# Substitutions in a minibinder against a peptidase M13 domain protein

The binder covered a largely helical surface of the peptidase M13 C-terminal domain-containing protein from Tigriopus californicus, where small alanine and glycine residues lay among aromatic side chains, with charged groups and a loop at the margins. All structures and outcomes described here came from computational prediction, and no affinity was measured.

Target sequence: MLDEWWDPATTEGFDERASCFVEQYSQFRVESLNVSLKGKQIQGEVIADNGGLAHAYNAYVNWVEENGEEESLPGLNLSGRQLFWTAAANVWCSKTREQFQRQNIALGVHPPPKFRVNGPLQNSPEFAKDFNCPSGTPMNPSKKCKMW

Starting binder, 94 residues: GMEELERMVRELFRLAKQARRDGGRDPEIMRRMRELMREIYRYLRAAYERGELDRKENRKKAERAFAIMGIAEMFFPESDELRSIMHDLFDILS

Modelled complex:
Amino acid sequence: MLDEWWDPATTEGFDERASCFVEQYSQFRVESLNVSLKGKQIQGEVIADNGGLAHAYNAYVNWVEENGEEESLPGLNLSGRQLFWTAAANVWCSKTREQFQRQNIALGVHPPPKFRVNGPLQNSPEFAKDFNCPSGTPMNPSKKCKMW
Amino acid sequence: GMEELERMVRELFRLAKQARRDGGRDPEIMRRMRELMREIYRYLRAAYERGELDRKENRKKAERAFAIMGIAEMFFPESDELRSIMHDLFDILS
């Protein structure tokens, strides 16, 4: 029973799931620079970003369960879960100069800020559910990567 | 452990709910939210540097704090300081 989450099949599954992120992020392009991201180079931070956002979402849901749901807001027709995703997008959104983007893509271990938002959101079934995103749209692809 | 953090996070959540109800129009509530976010950041930064977030229970409380901070930060979209704080906290918790 305790050995179920710690066995050789779990280790192999980890490598396959990591490959999913590498392939996914290698398809992301920075159009102004005409380059794709280097998925293998950034995979550690990509996996951490996806896991971190999932952990934060679960922590928020848990908080609401213990402390009560948020009331509806006048003039804002967003649920508490939709608000979480909006806040997450706001936190990660930034503008970066072209020369810094080139250096970051060539040598950095993190994806550019845009993909620190869009990648984890695309991989979250919870995001798609909370916004009723149709399957197959850009922010709700049918193929999603998940590490844990 | 971390009872002061939990108290601050509850207060931040309470202030954020008030700000959402009045559309962010009360300057005193906004000032208190900003100050409390800085306080929570300093607390979490110090806890991280002392290794206290290595404990699972403490990390879960820090993740909750981060989530509530993110919602409150939306009231300050032009604050480079608060955005920088949120980036640092995410990296600490990742």

The binder met this surface mainly through helices 1, 3 and 4. Each round altered the reference, meaning the best design so far, and was compared with it. All substitutions were in the binder.

## 1. Arg10Glu, Phe13Asp and Arg20Gln

In helix 1, Arg10 and Phe13 lay against target Trp63. Phe13 also touched target Glu70, while Arg20 formed a salt bridge with that glutamate and met target Leu73.

The modelled interface deteriorated sharply, leaving no reliable pose. Placing acids near a tryptophan and a glutamate may have traded packing for repulsion, although no single substitution could be blamed.

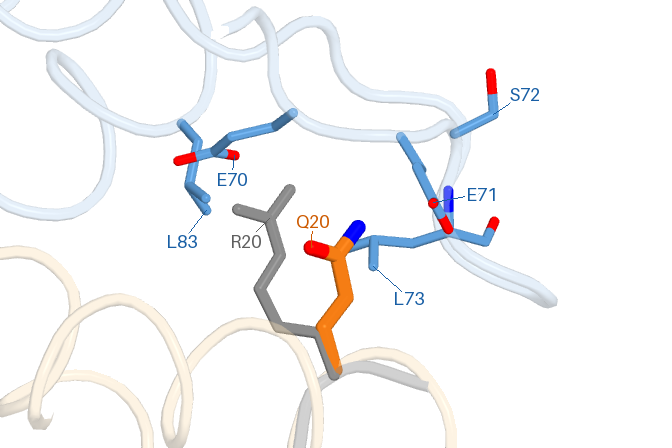
Arg20Gln, overlaid on the reference pose near target Glu70 and Leu73, with the old side chain gray, the new one orange and target residues blue. The close-ups each come from a single predicted structure, whose polar contacts are dashed; the text counts only contacts that most of the models share.

## 2. His87Gln

His87, in helix 4, hydrogen-bonded to the backbone of target Val91 and rested on Val91 and Trp92.

With glutamine there, the modelled interface deteriorated greatly, and the binder could not be placed with confidence. Glutamine can donate a similar hydrogen bond, but the flat ring may have mattered among these particular neighbours.

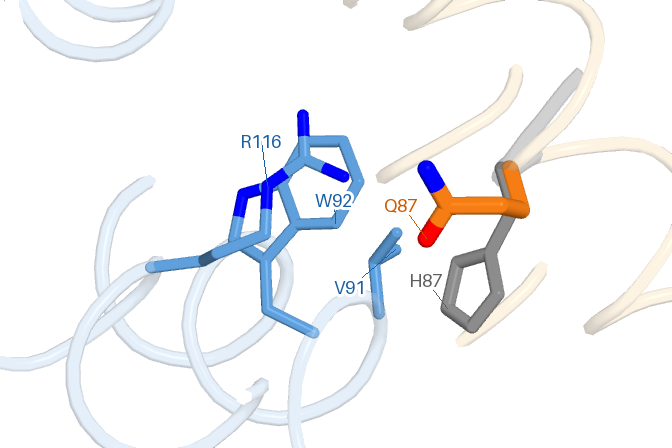
His87Gln, overlaid on the reference pose beside target Val91, Trp92 and Arg116.

## 3. Glu63Lys

Glu63, in helix 3, leaned on target His55.

A large deterioration of the modelled interface followed, again without a dependable pose. A flexible, positively charged side chain was perhaps a poor partner for the histidine.

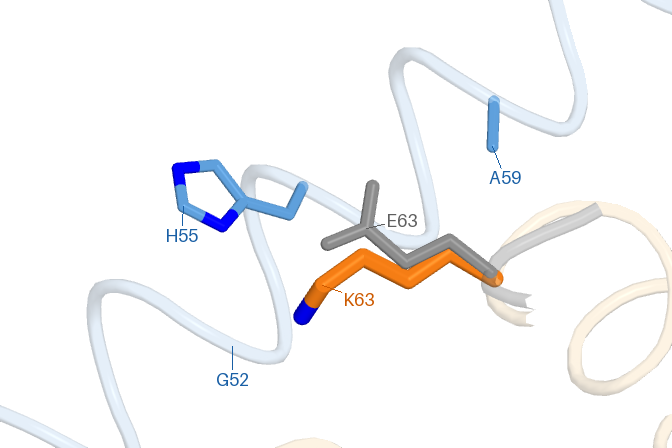
Glu63Lys, overlaid on the reference pose near target Gly52, His55 and Ala59.

## 4. Glu63Tyr

The same glutamate, whose partner was target His55, became tyrosine.

The modelled interface improved greatly, and this design became the reference. Tyr63 covered target Gly52 and Ala56 as well as His55. Those small residues leave a shallow patch on the helix, which a flat ring probably filled better than a charged chain. Elsewhere, binder Met74 reached target Asn90, and binder Arg83 hydrogen-bonded to it.

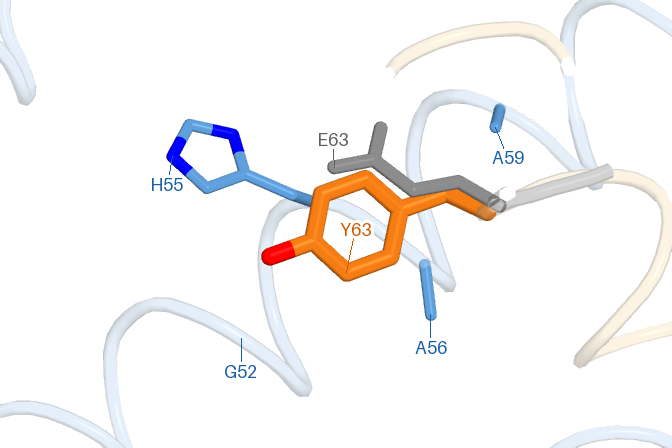
Glu63Tyr with target Gly52, His55, Ala56 and Ala59.

## 5. Arg20Tyr, Gly70Pro and Ile71Val

Arg20 now lay along target Glu70, Leu73 and Leu83. In helix 3, Gly70 grazed target Ala87, and Ile71 contacted target Tyr60, Leu83 and Phe84.

Together these made the modelled interface deteriorate severely. Tyr20 sat among target leucines and Pro70 met target Ala87 and Val91, but Val71 kept only Leu83, and binder Arg83 lost target Asn90. Proline disrupts helical hydrogen bonding and was a plausible, unproven cause.

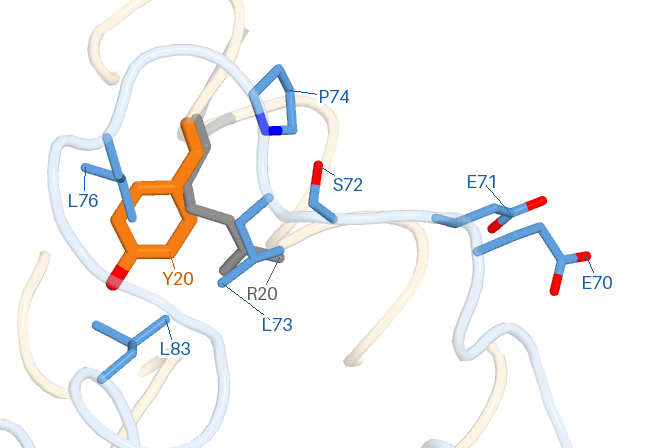
Arg20Tyr with target Glu70, Leu73, Leu76 and Leu83.

## 6. Arg20Leu, Lys60Arg and Tyr63Asn

Arg20 adjoined target Glu70, Leu73 and Leu83. Lys60, in helix 3, only brushed target Ala59 and Asn62, while Tyr63 covered target Gly52, His55 and Ala56.

The modelled interface deteriorated steeply, and no trustworthy pose emerged. Given round 4, removal of the tyrosine ring was the likeliest explanation, though it was not isolated.

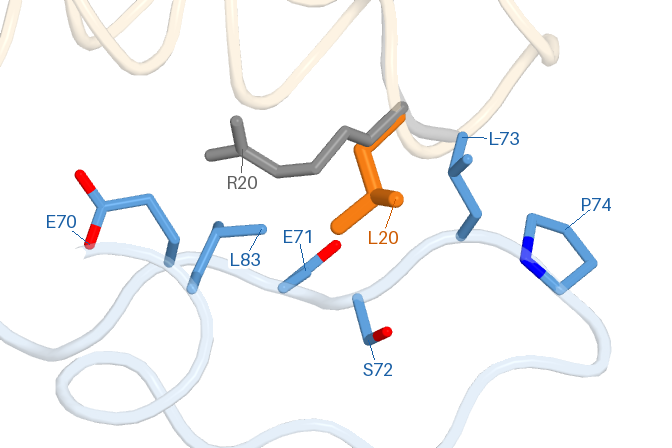
Arg20Leu, overlaid on the reference pose near target Glu70, Leu73 and Leu83.

## 7. Phe13Asp and Arg20Gln

Phe13 touched target Trp63 and Glu70, and Arg20 touched target Glu70, Leu73 and Leu83.

Once more the modelled interface deteriorated heavily, with placement uncertain. The pair was thus damaging even without Arg10Glu, possibly because aspartate set a charge against the tryptophan and near the glutamate.

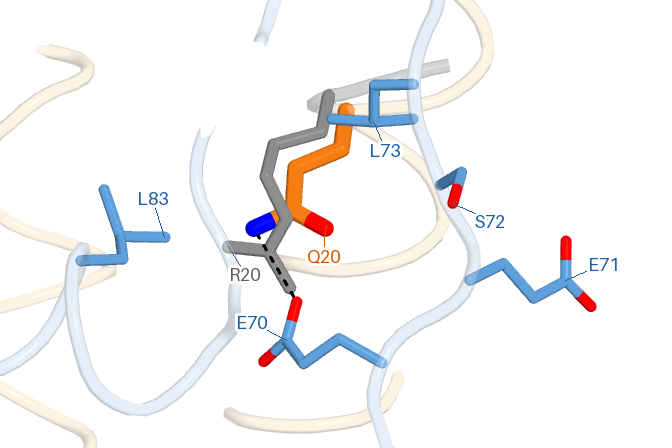
Arg20Gln with target Glu70, Leu73 and Leu83.

## 8. Val9Ile, His87Tyr and Phe90Tyr

Val9, in helix 1, touched target Trp63, and His87 engaged target Val91 and Trp92. Phe90, in helix 4, sat against target Asp49, Gly52 and Trp92.

Although the changes looked modest, the modelled interface deteriorated drastically. Without a credible pose, there were no contacts to explain why.

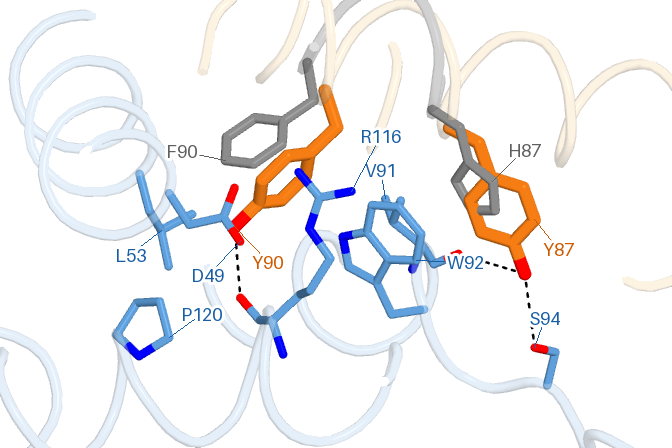
Phe90Tyr and His87Tyr with target Asp49, Val91, Trp92 and Arg116.

## 9. His87Gln and Phe90Trp

His87 bonded to the backbone of target Val91 and touched Trp92, while Phe90 met target Asp49, Gly52 and Trp92.

The modelled interface improved, and both substitutions entered the reference. Gln87 preserved the histidine's contacts. Trp90 hydrogen-bonded to target Asp49 and nestled among Leu53, Ala88, Val91, Trp92 and Arg116. An indole offers both a broad face and a hydrogen-bond donor, which probably suited this pocket. Neither change was isolated here, but the contrast with round 2 suggested that the effect of Gln87 depended on its context.

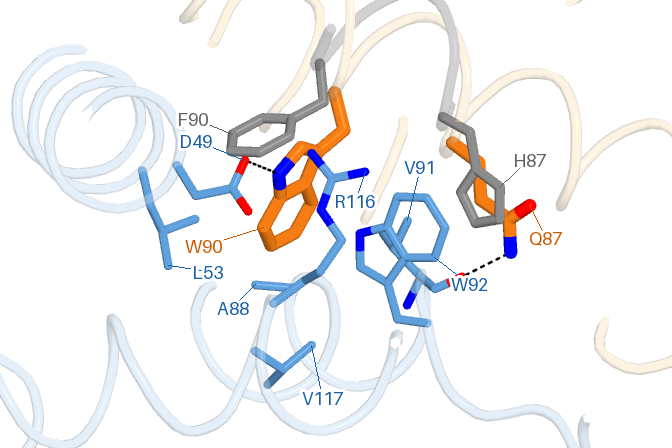
Phe90Trp and His87Gln with target Asp49, Leu53, Val91, Trp92 and Arg116.

## 10. Ile71Val

Ile71 contacted target Tyr60, Glu70 and Leu83.

The modelled interface was essentially unchanged, and the reference kept isoleucine. Val71 lost target Glu70 but retained Tyr60 and Leu83, apparently the more important, hydrophobic partners.

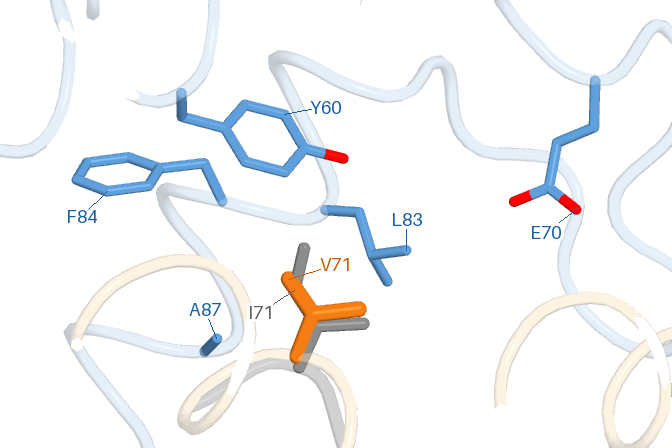
Ile71Val with target Tyr60, Glu70 and Leu83.

## 11. Arg20Glu and Leu93Asn

Arg20 touched target Leu73, made a salt bridge with Glu70 and bonded to the Glu71 backbone. Leu93, in helix 4, scarcely reached target Gly52.

This pair caused the modelled interface to deteriorate. Glu20 lay along target Pro74, Gly75 and Leu76, binder Val9 and Arg10 left target Trp63, and Asn93 stayed peripheral. Reversing a charge near an acidic loop may have contributed.

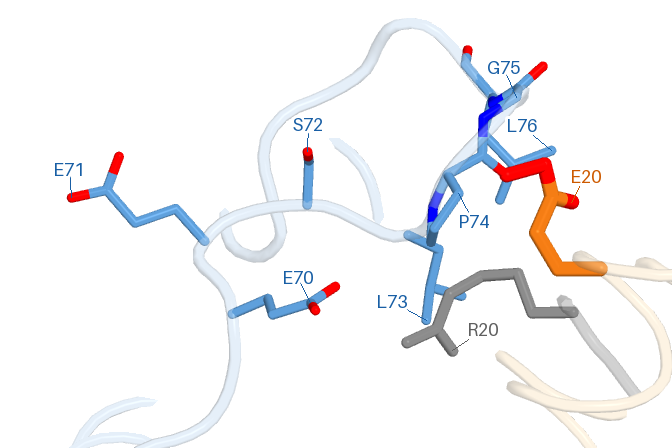
Arg20Glu with target Glu70, Glu71, Pro74 and Leu76.

## 12. Arg64Val, Glu73Leu and Met86Gln

In helix 3, Arg64 lay on target Trp63 and Glu73 hydrogen-bonded to target Asn90. Met86, in helix 4, touched target Val91.

The modelled interface improved, so all three were carried forward. Val64 met target Ala59 and Trp63, while binder Leu73 and Gln86 both touched target Val91. Helix 1 also changed partners: Val9 and Arg10 left target Trp63, Lys17 formed a salt bridge with target Glu69, and Arg20 bonded to the target Pro74 backbone. Replacing charges over nonpolar surface probably helped, but credit could not be divided.

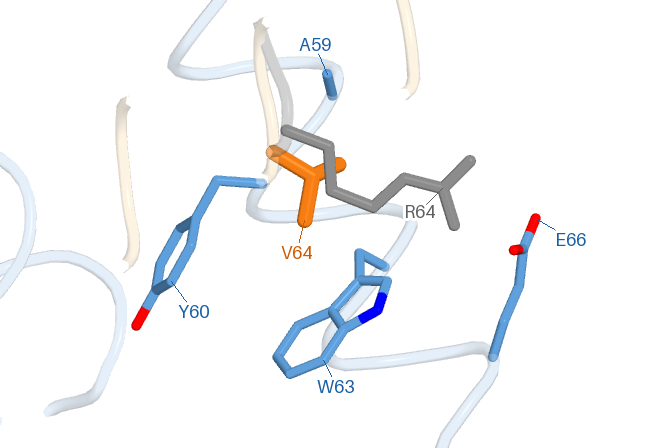
Arg64Val with target Ala59, Tyr60, Trp63 and Glu66.

## 13. Arg20Gln

Arg20 now rested on target Leu73, Pro74 and Leu76, bonding to the backbones of Pro74 and Gly75.

Little changed in the modelled interface, and the reference stood. Gln20 kept target Leu73 and the Pro74 hydrogen bond, so a positive charge seemed dispensable here. In hindsight, this cast more suspicion on Phe13Asp in rounds 1 and 7, although the backgrounds differed.

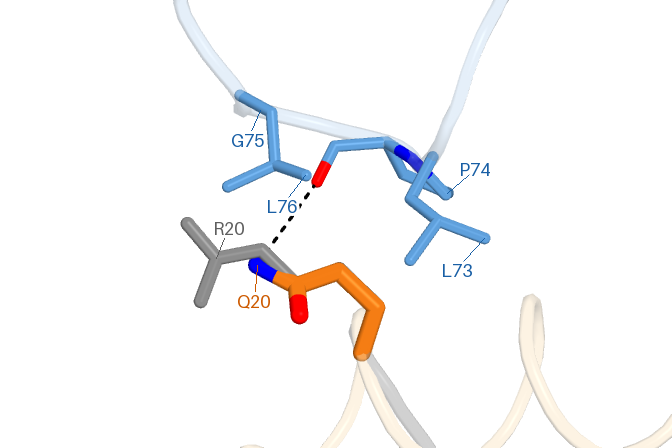
Arg20Gln with target Leu73, Pro74, Gly75 and Leu76.

## 14. Arg20Ala and Leu73Lys

Arg20 bonded to the target loop at Pro74 and Gly75, and binder Leu73 touched target Val91.

The modelled interface held roughly steady, and neither change was adopted. Ala20 still met target Leu73 and Pro74, whereas Lys73 only skimmed target Asn90. Neither the loop hydrogen bonds nor the binder's leucine appeared essential.

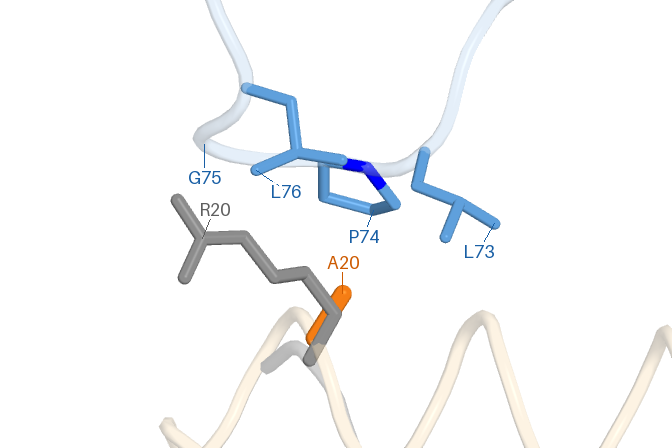
Arg20Ala with target Leu73, Pro74, Gly75 and Leu76.

## 15. Arg20Tyr, Gln87Val and Leu93His

Arg20 engaged the target loop around Pro74. Gln87 bonded to the target Val91 backbone and touched Trp92, and Leu93 lay just within reach of target Gly52.

The result was a deterioration of the modelled interface. Tyr20 met target Leu73, Leu76 and Leu83, His93 remained marginal, and binder Lys17 lost target Pro74. Val87 kept target Trp92 but could not supply the hydrogen bond, one possible cost among several.

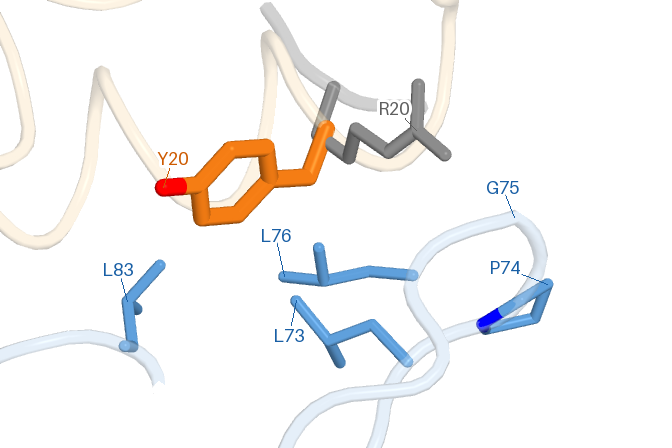
Arg20Tyr with target Leu73, Pro74, Leu76 and Leu83.

## 16. Arg20Leu and Ile71Val

Arg20 ran along target Leu73, Pro74 and Leu76, while Ile71 contacted target Tyr60, Leu73 and Leu83.

The modelled interface deteriorated. Leu20 lost target Pro74, Val71 kept only target Leu83, and binder Lys17 and Phe75 parted from the loop. Valine had been tolerated in round 10, so the leucine, the combination or the newer background may have been responsible.

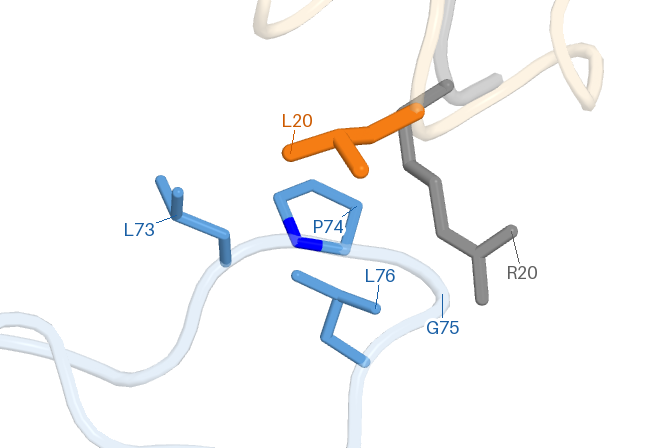
Arg20Leu with target Leu73, Pro74, Gly75 and Leu76.

## 17. Tyr63Ile and Gln86Glu

Tyr63 lay on target His55 and Ala56, and Gln86 on target Val91.

With these two substitutions the modelled interface deteriorated. Both new residues kept the same partners, and binder Lys17 lost target Pro74, so the contacts explained little. Poorer coverage by isoleucine, or a charge beside the target valine, could have contributed.

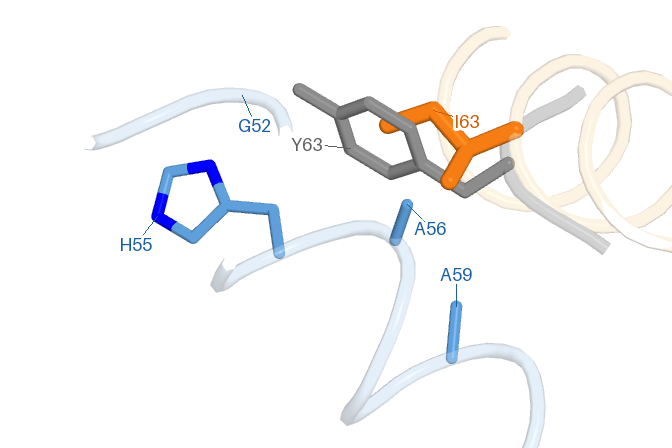
Tyr63Ile with target Gly52, His55, Ala56 and Ala59.

## The resulting design and the target's preferences

The best design was the reference from round 12, carrying Glu63Tyr, Arg64Val, Glu73Leu, Met86Gln, His87Gln and Phe90Trp. Its modelled interface was confidently predicted and greatly improved over the start.

Final binder: GMEELERMVRELFRLAKQARRDGGRDPEIMRRMRELMREIYRYLRAAYERGELDRKENRKKAYVAFAIMGIALMFFPESDELRSIQQDLWDILS

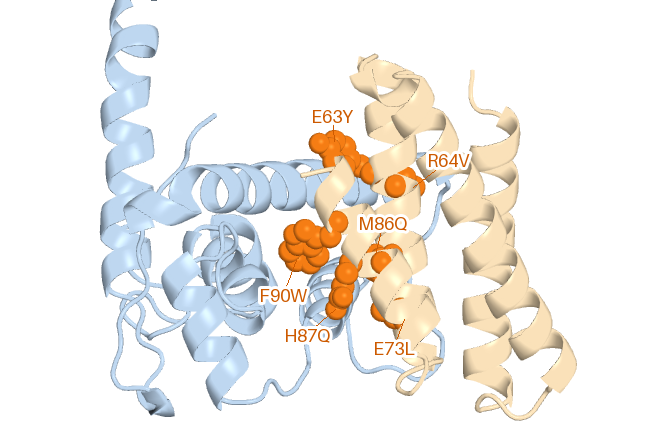
The final complex, with the target pale blue, the binder pale orange and side chains differing from the start as orange spheres.

The predictions most clearly favored tyrosine at binder position 63, over target His55 and Ala56. With less direct evidence, they favored tryptophan at 90, between target Asp49 and Trp92, together with a hydrogen-bond donor at 87 for the target Val91 backbone. Between these sites and the target loop, binder Phe13, Val64, Ala67, Ile68, Ile71 and Met74 supplied nonpolar cover for target Tyr60, Trp63, Leu83, Phe84 and Ala87. At the edges, binder Lys17 and Asp91 paired with target Glu69 and Arg116, respectively.

Binder position 20 accepted arginine, glutamine or alanine in the final background. The predictions disfavored lysine at 63 and, in combinations only, asparagine or isoleucine at 63, aspartate at 13, proline at 70, tyrosines at 87 and 90, valine at 87, and glutamate, leucine or tyrosine at 20.